# Nanobody mutations against bacterial signal peptidase I

Target, bacterial signal peptidase I: MAATAKKDGVWETVKTVVYALLIAGIFRTLFFQPFWIPSGSMKDTLLIGDFLFVNKMAYGYSRHSCPFSMCPFSGRIFGDAPDRGDVVVFRHPVNGQDFIKRVVALPGDTVQMREGVLYINGDAAQLTAEPPFEETYDRQGPAGHLPRCSNAPVGQGGTCEKERFTEALPGGVTHSILNIEDGSRGDNTPEFTVPDEHVFVMGDNRDNSVDSRFPQSIGGVGFVPFENLLGRADRVIFSSAGQRMVYFWTWRSDRFFERID

Starting nanobody, numbered sequentially along the chain: QVKLQQSGGGLVQPGGSLRLSCAASESISDNNDVGWYRQAPGNQRELVATIIADGSTEYADSVKGRFTISRDNAKNTVYLQMNNLEPGDTAVYYCNLLDFADEQDAQYYWGQGTQVTVSS

This is the structural model for those sequences.
């Protein structure tokens, strides 16, 4: 009697723990996707070595939400349209890799870069100068590239500077951008009109970003279909400047749980 | 790291011609874009011409019809043929490689610069 009752209680406890773990695991896997930042295109909003979870519920689900893009439907279900200023993870329309960039324009908007200033629907985005972004001139990321600096040349271990601004998008959303040099190719574009069901995306590190300003024929992004949106990046969870996350002396603890604006 | 070595340039009379060369230490044929920029004293660097991997070209309005950009992928070299030169073309010319090889990052590599002087 006591042994049978104890075994039944233990079995019910084991079943409850297993079900709780399965539910938590499925929820975490289906609703939040881990994403490690390997590139500098979103500096200083996102730094190389930032780690975040992508909110997969933000824009609903598409065929790309399943492994190998194999969900048995087209378009999007159960989601909201993206907003200007959202930081999104999306499947590159041509090469199928996952990119992270900021939505700057929505369907029907016109978009143009003129001398490094973003124009949306003919209106210049307001820029407010900020103190420069500073980082150590040292190899970064998996490819080991040196950062580009507006104060080049910079010696190894020296301070690498990039001009920094706050940019205001239509609707009052503000975000950081960096400028490394004037007159780069991405500083002047033709005027684009964003098609229905697409967004126009740009990196916050304007002179260091492969994004919608460049045609898909050279590896650029062009317009991003809503179907290709995987989710929104809302917070940095963890951040390390080192080669491995376990190297605790390289952790950037000031970035833990930082809101991505 | 890609290095760009420029050659050509010099002094020429108005109406003359020059050919600038830019040789890359690595292949420039995939997922990249090569351009020529120029900077006159006291001015910002301006785009003159670009050529992308598929051979498409674009030119600044001030040089259309006079300048021709071309590439030789076997030699990893890009050329700028400058015809009917004017004194306003006097500047330091830089070649620039825009490299998308880091997937999400654009990397810009600059040549050392070459002086072009069109004297009256």
């Amino acid at each position: 009697m006591a042994a049978t009752a104890k075994k039944d209680g233990v079995w019910e406890t084991v079943k409850t723990v297993v079900y709780a773990l399965l539910i938590a695991g499925i929820f975490r896997t289906l609703f939040f996707q881990p994403f490690w930042i390997p590139s500098g295109s979103m500096k200083d909003t996102l730094l190389i070595g930032d780690f975040l979870f992508v909110n997969k519920m933000a824009y609903g689900y598409s065929r790309h939400s399943c492994p190998f893009s194999m969900c048995p439907f087209s378009g999007r279900i159960f989601g909201d349209a993206p907003d200007r200023g959202d930081v999104v993870v999306f499947r590159h329309p041509v090469n199928g890799q996952d990119f992270i960039k900021r939505v700057v324009a929505l369907p029907g908007d016109t978009v143009q870069m003129r001398e490094g200033v973003l124009y949306i629907n003919g209106d210049a985005a307001q820029l407010t100068a900020e103190p420069p972004f500073e980082e150590t001139y040292d190899r970064q990321g998996p490819a080991g590239h040196l950062p580009r600096c507006s104060n080049a040349p910079v010696g190894q271990g020296g301070t690498c500077e990039k001009e920094r601004f706050t940019e205001a998008l239509p609707g009052g959303v503000t975000h950081s951008i960096l400028n490394i040099e004037d007159g780069s190719r991405g500083d002047n574009t033709p005027e684009f009109t964003v098609p229905d069901e697409h967004v126009f995306v740009m990196g916050d590190n304007r002179d260091n970003s492969v994004d919608s300003r460049f045609p898909q024929s050279i590896g650029g992004v062009g317009f991003v279909p809503f179907e290709n949106l995987l989710g929104r990046a809302d917070r940095v969870i963890f951040s390390s400047a080192g080669q491995r996350m376990v190297y605790f002396w390289t952790w950037r603890s000031d970035r833990f749980f930082e809101r991505i604006d | 790291q890609v290095k760009l070595q420029q050659s050509g340039g010099g002094l020429v009379q108005p109406g003359g011609s020059l050919r600038l060369s830019c040789a890359a230490s690595e292949s420039i044929s995939d997922n990249n874009d090569v351009g020529w920029y120029r900077q006159a004293p006291g001015n910002q660097r301006e785009l003159v011409a670009t050529i992308i991997a598929d051979g498409s070209t674009e030119y600044a309005d001030s040089v259309k019809g006079r300048f021709t950009i071309s590439r030789d992928n076997a030699k990893n070299t890009v050329y700028l043929q400058m015809n009917n030169l004017e004194p306003g073309d006097t500047a330091v010319y830089y070649c620039n490689l825009l490299d998308f090889a880091d997937e999400q990052d654009a990397q810009y590599y600059w040549g050392q610069g070459t002086q072009v002087t069109v004297s009256s």

All structures here are computed models, and every effect on binding is a prediction drawn from them rather than a measurement.

## Q104->Y

With Q104->Y in CDR3, predicted affinity fell sharply. The glutamine had packed against target F99 and hydrogen-bonded to the backbone of D98 and I100, while its own backbone bonded to target K101 and V210. The mutant could not be docked with confidence. A rigid aromatic ring probably could not replace a slender amide in this network, and the starting design remained the incumbent.

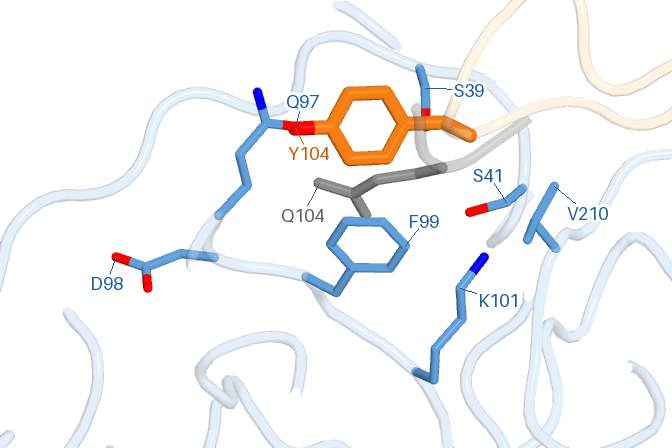
Q104->Y near target D98, F99, K101 and V210, with the old side chain gray, the new one orange and target residues blue. Each close-up shows one of several predicted models, with close polar atoms joined by dashes; the discussion ignores those that don't recur across predictions.

## D105->Y and Y108->W

The CDR3 mutant carrying D105->Y and Y108->W was predicted to bind worse and was dropped. D105 had hydrogen-bonded to target S39 and the backbone of G40 and S41, while Y108 had rested on target R148, S184 and D207. Both replacements added bulk, but with no reliable model of the complex, neither could be singled out.

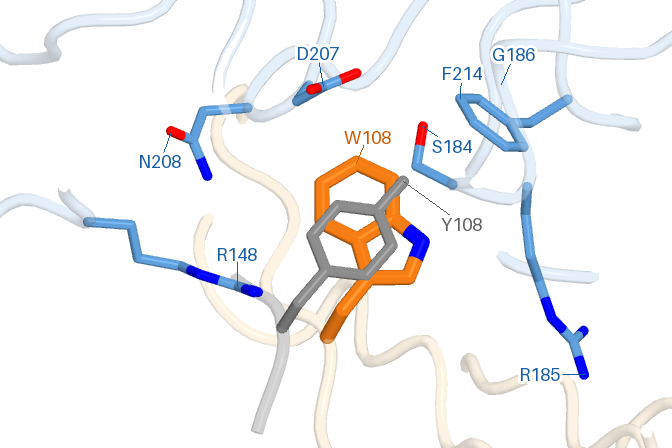
Y108->W near target R148, S184 and D207.

## T50->P and Y109->I

Combining T50->P in CDR2 with Y109->I in CDR3 left predicted affinity about the same. T50 had only grazed target R185, and Y109 and both replacements made no lasting contact. Packing against target I218 passed from binder I52 to D33. These positions seemed peripheral, and the incumbent stood.

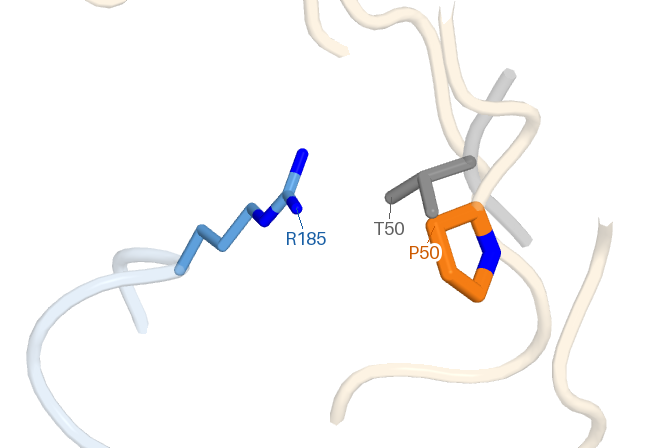
T50->P near target R185.

## E103->G

Predicted affinity rose with E103->G in CDR3. The glutamate had packed against target Q97 and hydrogen-bonded to it, whereas glycine merely brushed target Q97, F99 and V210. Contacts alone did not explain the gain, although glycine's flexibility may have eased the loop's fit beside binder Q104. This mutant became the incumbent.

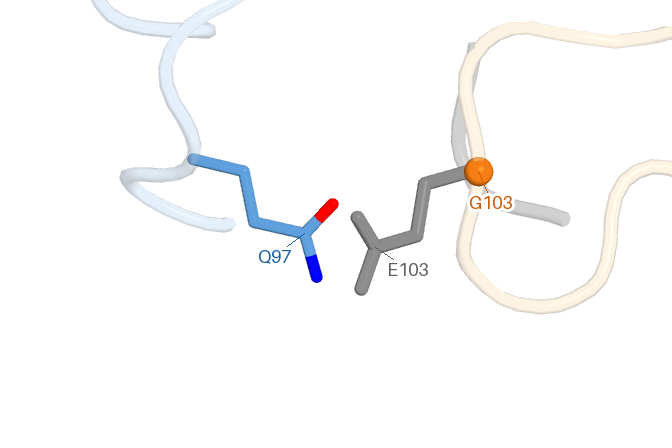
E103->G beside target Q97.

## D102->Q

D102->Q in CDR3 made little difference to predicted affinity. The incumbent's aspartate had no persistent partner, while the longer glutamine reached target H145, packing and hydrogen-bonding there. The new bond may only have replaced one to water, and D102 was retained.

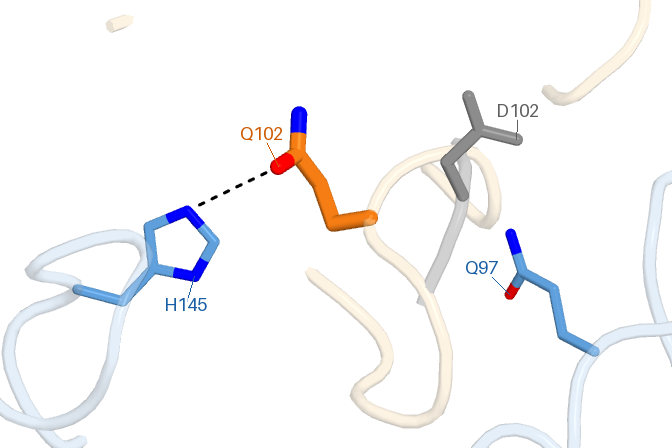
D102->Q near target Q97 and H145.

## A106->N

The CDR3 mutant A106->N was predicted to bind worse. Alanine had lain against target N208 and S209, with a hydrogen bond between its backbone and that of N208. Asparagine still touched N208 and bonded to the backbone of S209, but lost the original bond and the packing on S209. A small side chain probably let the backbones approach more closely, and alanine stayed.

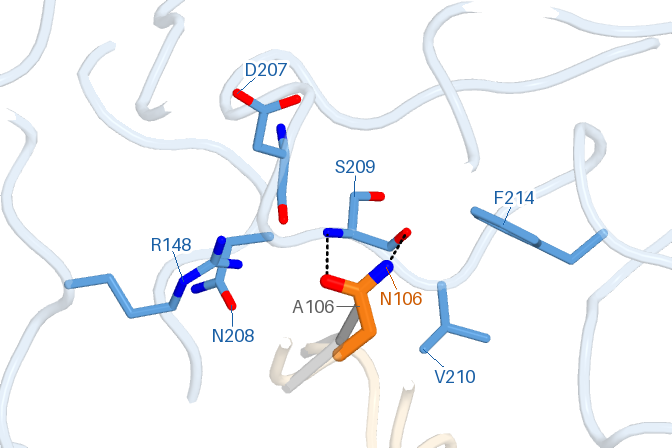
A106->N beside target N208 and S209.

## D33->E and F100->L

When D33->E in CDR1 was paired with F100->L in CDR3, predicted affinity rose substantially. Glutamate kept the salt bridge to target R185 and, being longer, also packed against it. Leucine covered the same largely hydrophobic patch as phenylalanine had: target V210, F214, I218 and G219. Better reach, a more comfortable nonpolar fit or both could have been responsible. Both mutations entered the incumbent.

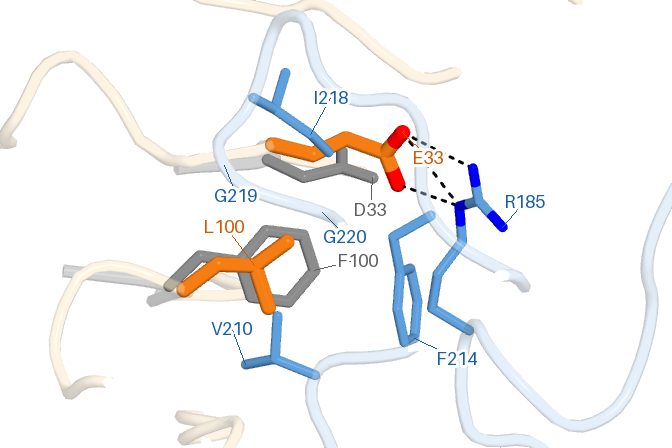
D33->E and F100->L with target R185, V210, F214, I218 and G219.

## D105->E and Q107->R

Predicted affinity held roughly level with D105->E and Q107->R in CDR3. Glutamate kept its bond to the target's G40 backbone and gained one to N208, but gave up those to S39 and S41. Arginine packed and hydrogen-bonded at target H145, where glutamine had made no stable contact. Binder Y108 and W110 lost packing on target R148 and E181, respectively. Gains and losses may have cancelled, and the pair was not kept.

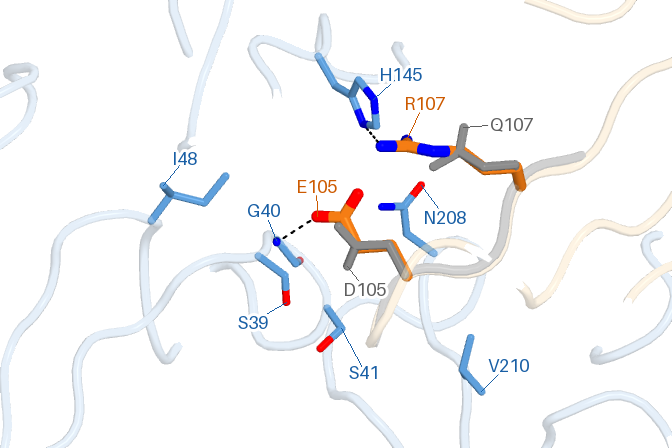
D105->E and Q107->R near target S39, G40, S41, H145 and N208.

## D105->E and Y108->D

The CDR3 pair D105->E and Y108->D was predicted to bind far worse. E105 again traded bonds to target S39 and S41 for one to N208. D108 bonded to the backbone of target R185 but lacked the ring's packing on R148 and D207, and framework W110 lost its hold on target E181. New hydrogen bonds from binder Y37 and Q44 apparently could not compensate, so the incumbent was unchanged.

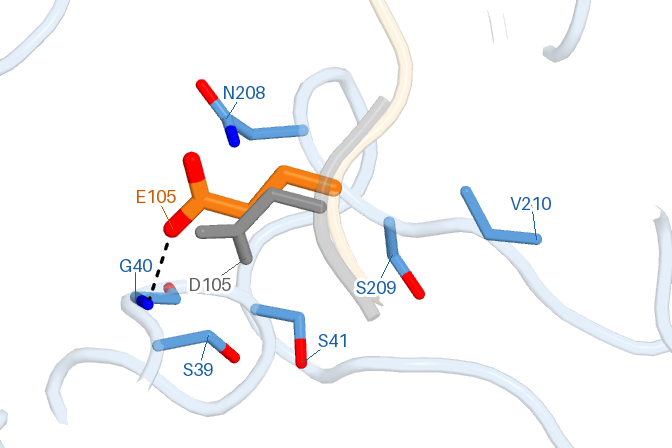
D105->E near target S39, G40, S41 and N208.

## L98->I and D105->L

A steep fall in predicted affinity followed L98->I and D105->L in CDR3. Isoleucine preserved the packing on target R185 and F214. L105 lay against target S39, G40, S41 and N208 but could form none of aspartate's side-chain hydrogen bonds, and binder Q104 lost its bond to target I100. Covering polar groups with hydrocarbon was a plausible cause, though it was not tested alone. Both mutations were discarded.

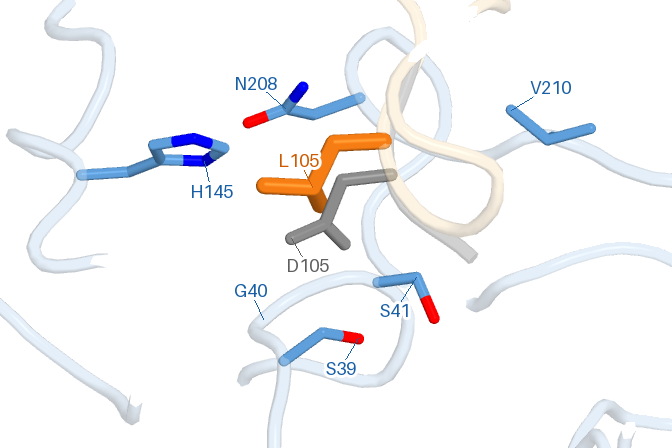
D105->L against target S39, G40, S41 and N208.

## N31->I and D102->F

With N31->I in CDR1 and D102->F in CDR3, the nanobody was predicted to bind worse. Isoleucine lost asparagine's packing on target I218 and G219. Phenylalanine still touched target H145 but lacked the hydrogen bond that D102 made in this incumbent. Binder L100 also slipped off target F214. Either nonpolar replacement may have unsettled the loops, and neither was adopted.

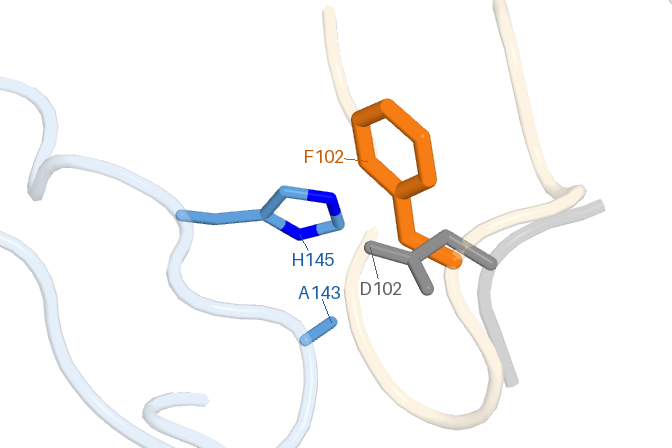
D102->F near target A143 and H145.

## G103->R and Y108->R

Predicted affinity fell heavily for the CDR3 mutant with G103->R and Y108->R. R103 packed on target Q97, at the probable cost of glycine's flexibility. R108 still touched target R148 and S184, but lost tyrosine's contacts with R185 and D207 and brought a positive charge close to R148. Repulsion may have added to the lost packing, and the incumbent remained.

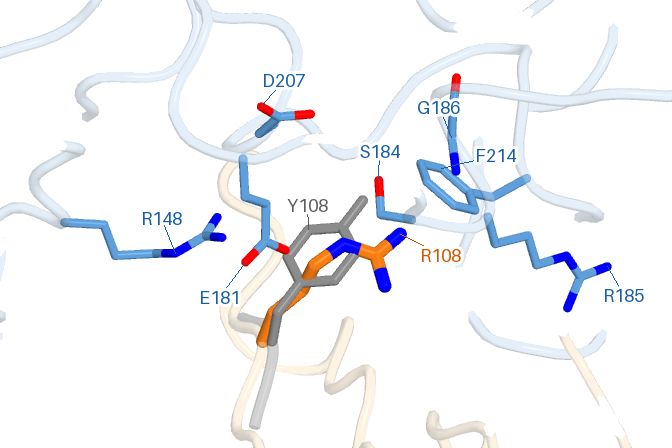
Y108->R near target R148, S184, R185 and D207.

## A53->Y and Q107->R

The mutant combining A53->Y in CDR2 with Q107->R in CDR3 was predicted to bind better. Neither original residue had touched the target consistently. Tyrosine now packed on target I218 and arginine on target H145, so the longer side chains seemed to widen the interface. Their separate shares were unknown, and both were carried into the new incumbent.

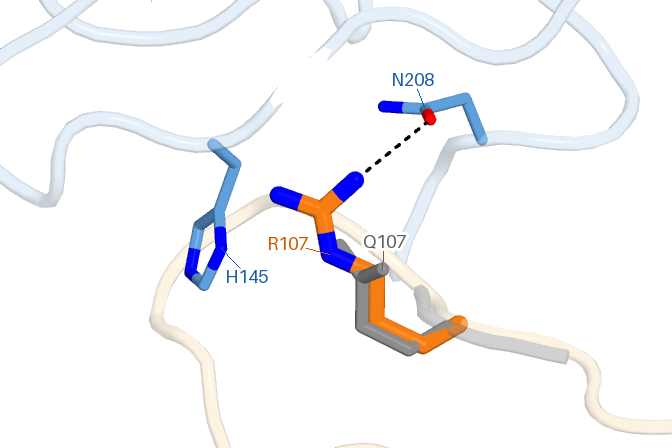
Q107->R near target H145 and N208.

## L98->M and D105->E

Together, L98->M and D105->E in CDR3 lowered predicted affinity. Methionine met target R185 and F214, as leucine had. In this incumbent D105 hydrogen-bonded to target S39, N208 and the backbone of G40 and S41, and glutamate retained only the G40 bond. The contacts pointed toward position 105 without isolating it, and the mutant was set aside.

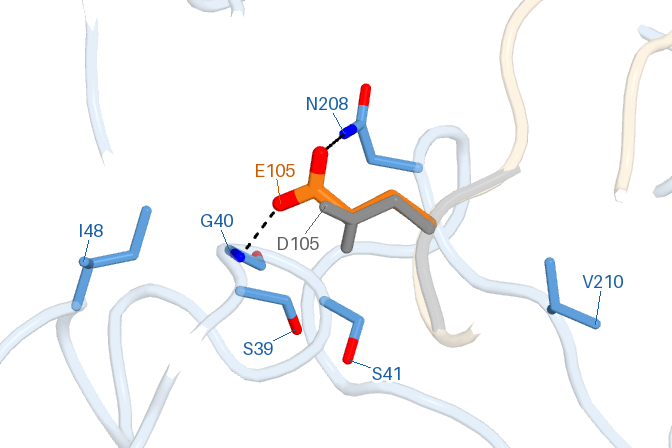
D105->E near target S39, G40, S41 and N208.

## D105->E

On its own, D105->E in CDR3 was predicted to bind much worse. The bonds to target S39, S41 and N208 again disappeared, and binder N31 and Y53 lost their contacts with target I218. Since the charge was unchanged, the extra methylene probably misplaced the carboxylate. Partner mutations may have masked some of this cost in the paired mutants that fared less badly. Aspartate was kept.

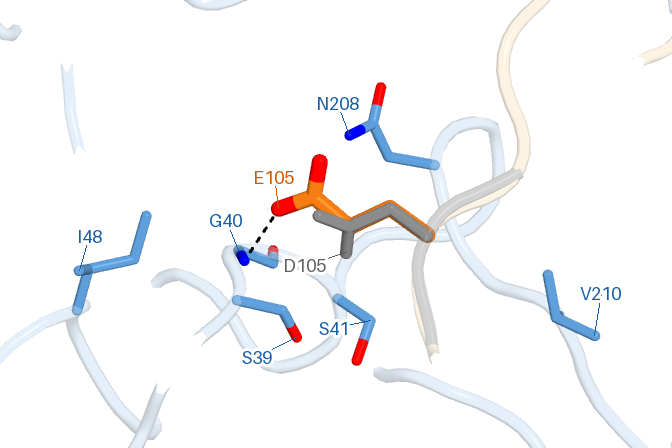
D105->E with target S39, G40, S41, I48 and N208.

## The resulting design and the target's preferences

The best design carried D33->E, A53->Y, F100->L, E103->G and Q107->R. Its interface was modeled with confidence, and it was predicted to bind far better than the starting nanobody.

Final sequence: QVKLQQSGGGLVQPGGSLRLSCAASESISDNNEVGWYRQAPGNQRELVATIIYDGSTEYADSVKGRFTISRDNAKNTVYLQMNNLEPGDTAVYYCNLLDLADGQDARYYWGQGTQVTVSS

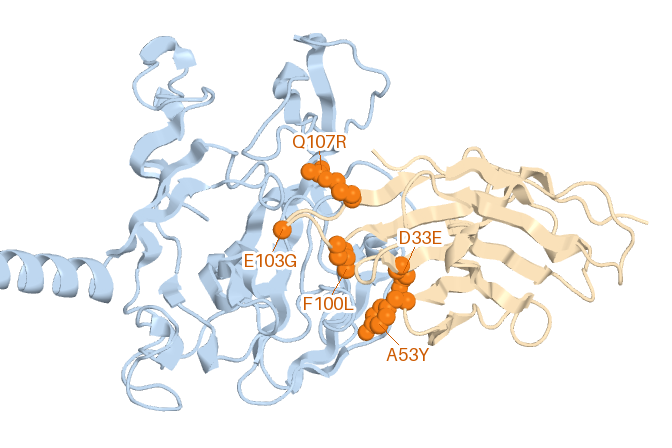
The final complex, with the target pale blue, the binder pale orange and side chains that differ from the start as orange spheres.

The predictions favored a CDR3 closely matched to the target's backbone: glycine at 103 for flexibility, a slender amide at Q104 beside target F99 and I100, a short carboxylate at D105 for the target's S39 to S41 loop, and a small A106 against target N208 and S209.

Around this core, they favored nonpolar packing by binder L98 and L100 at target F214, and by I52, Y53 and L100 at target I218. Acidic E33 and E58 paired with target R185, while polar N31 bonded to the backbone of target I218. Binder D102 and R107 met target H145, Y108 spread its ring across target R148, S184 and D207, and W110 held target E181. Several of these preferences rested only on contacts or paired mutations.

The predictions argued against enlarging binder positions 104 to 106, even from aspartate to glutamate. Less directly, they disfavored a charge or a larger ring at 108, and nonpolar replacements at 31 and 102.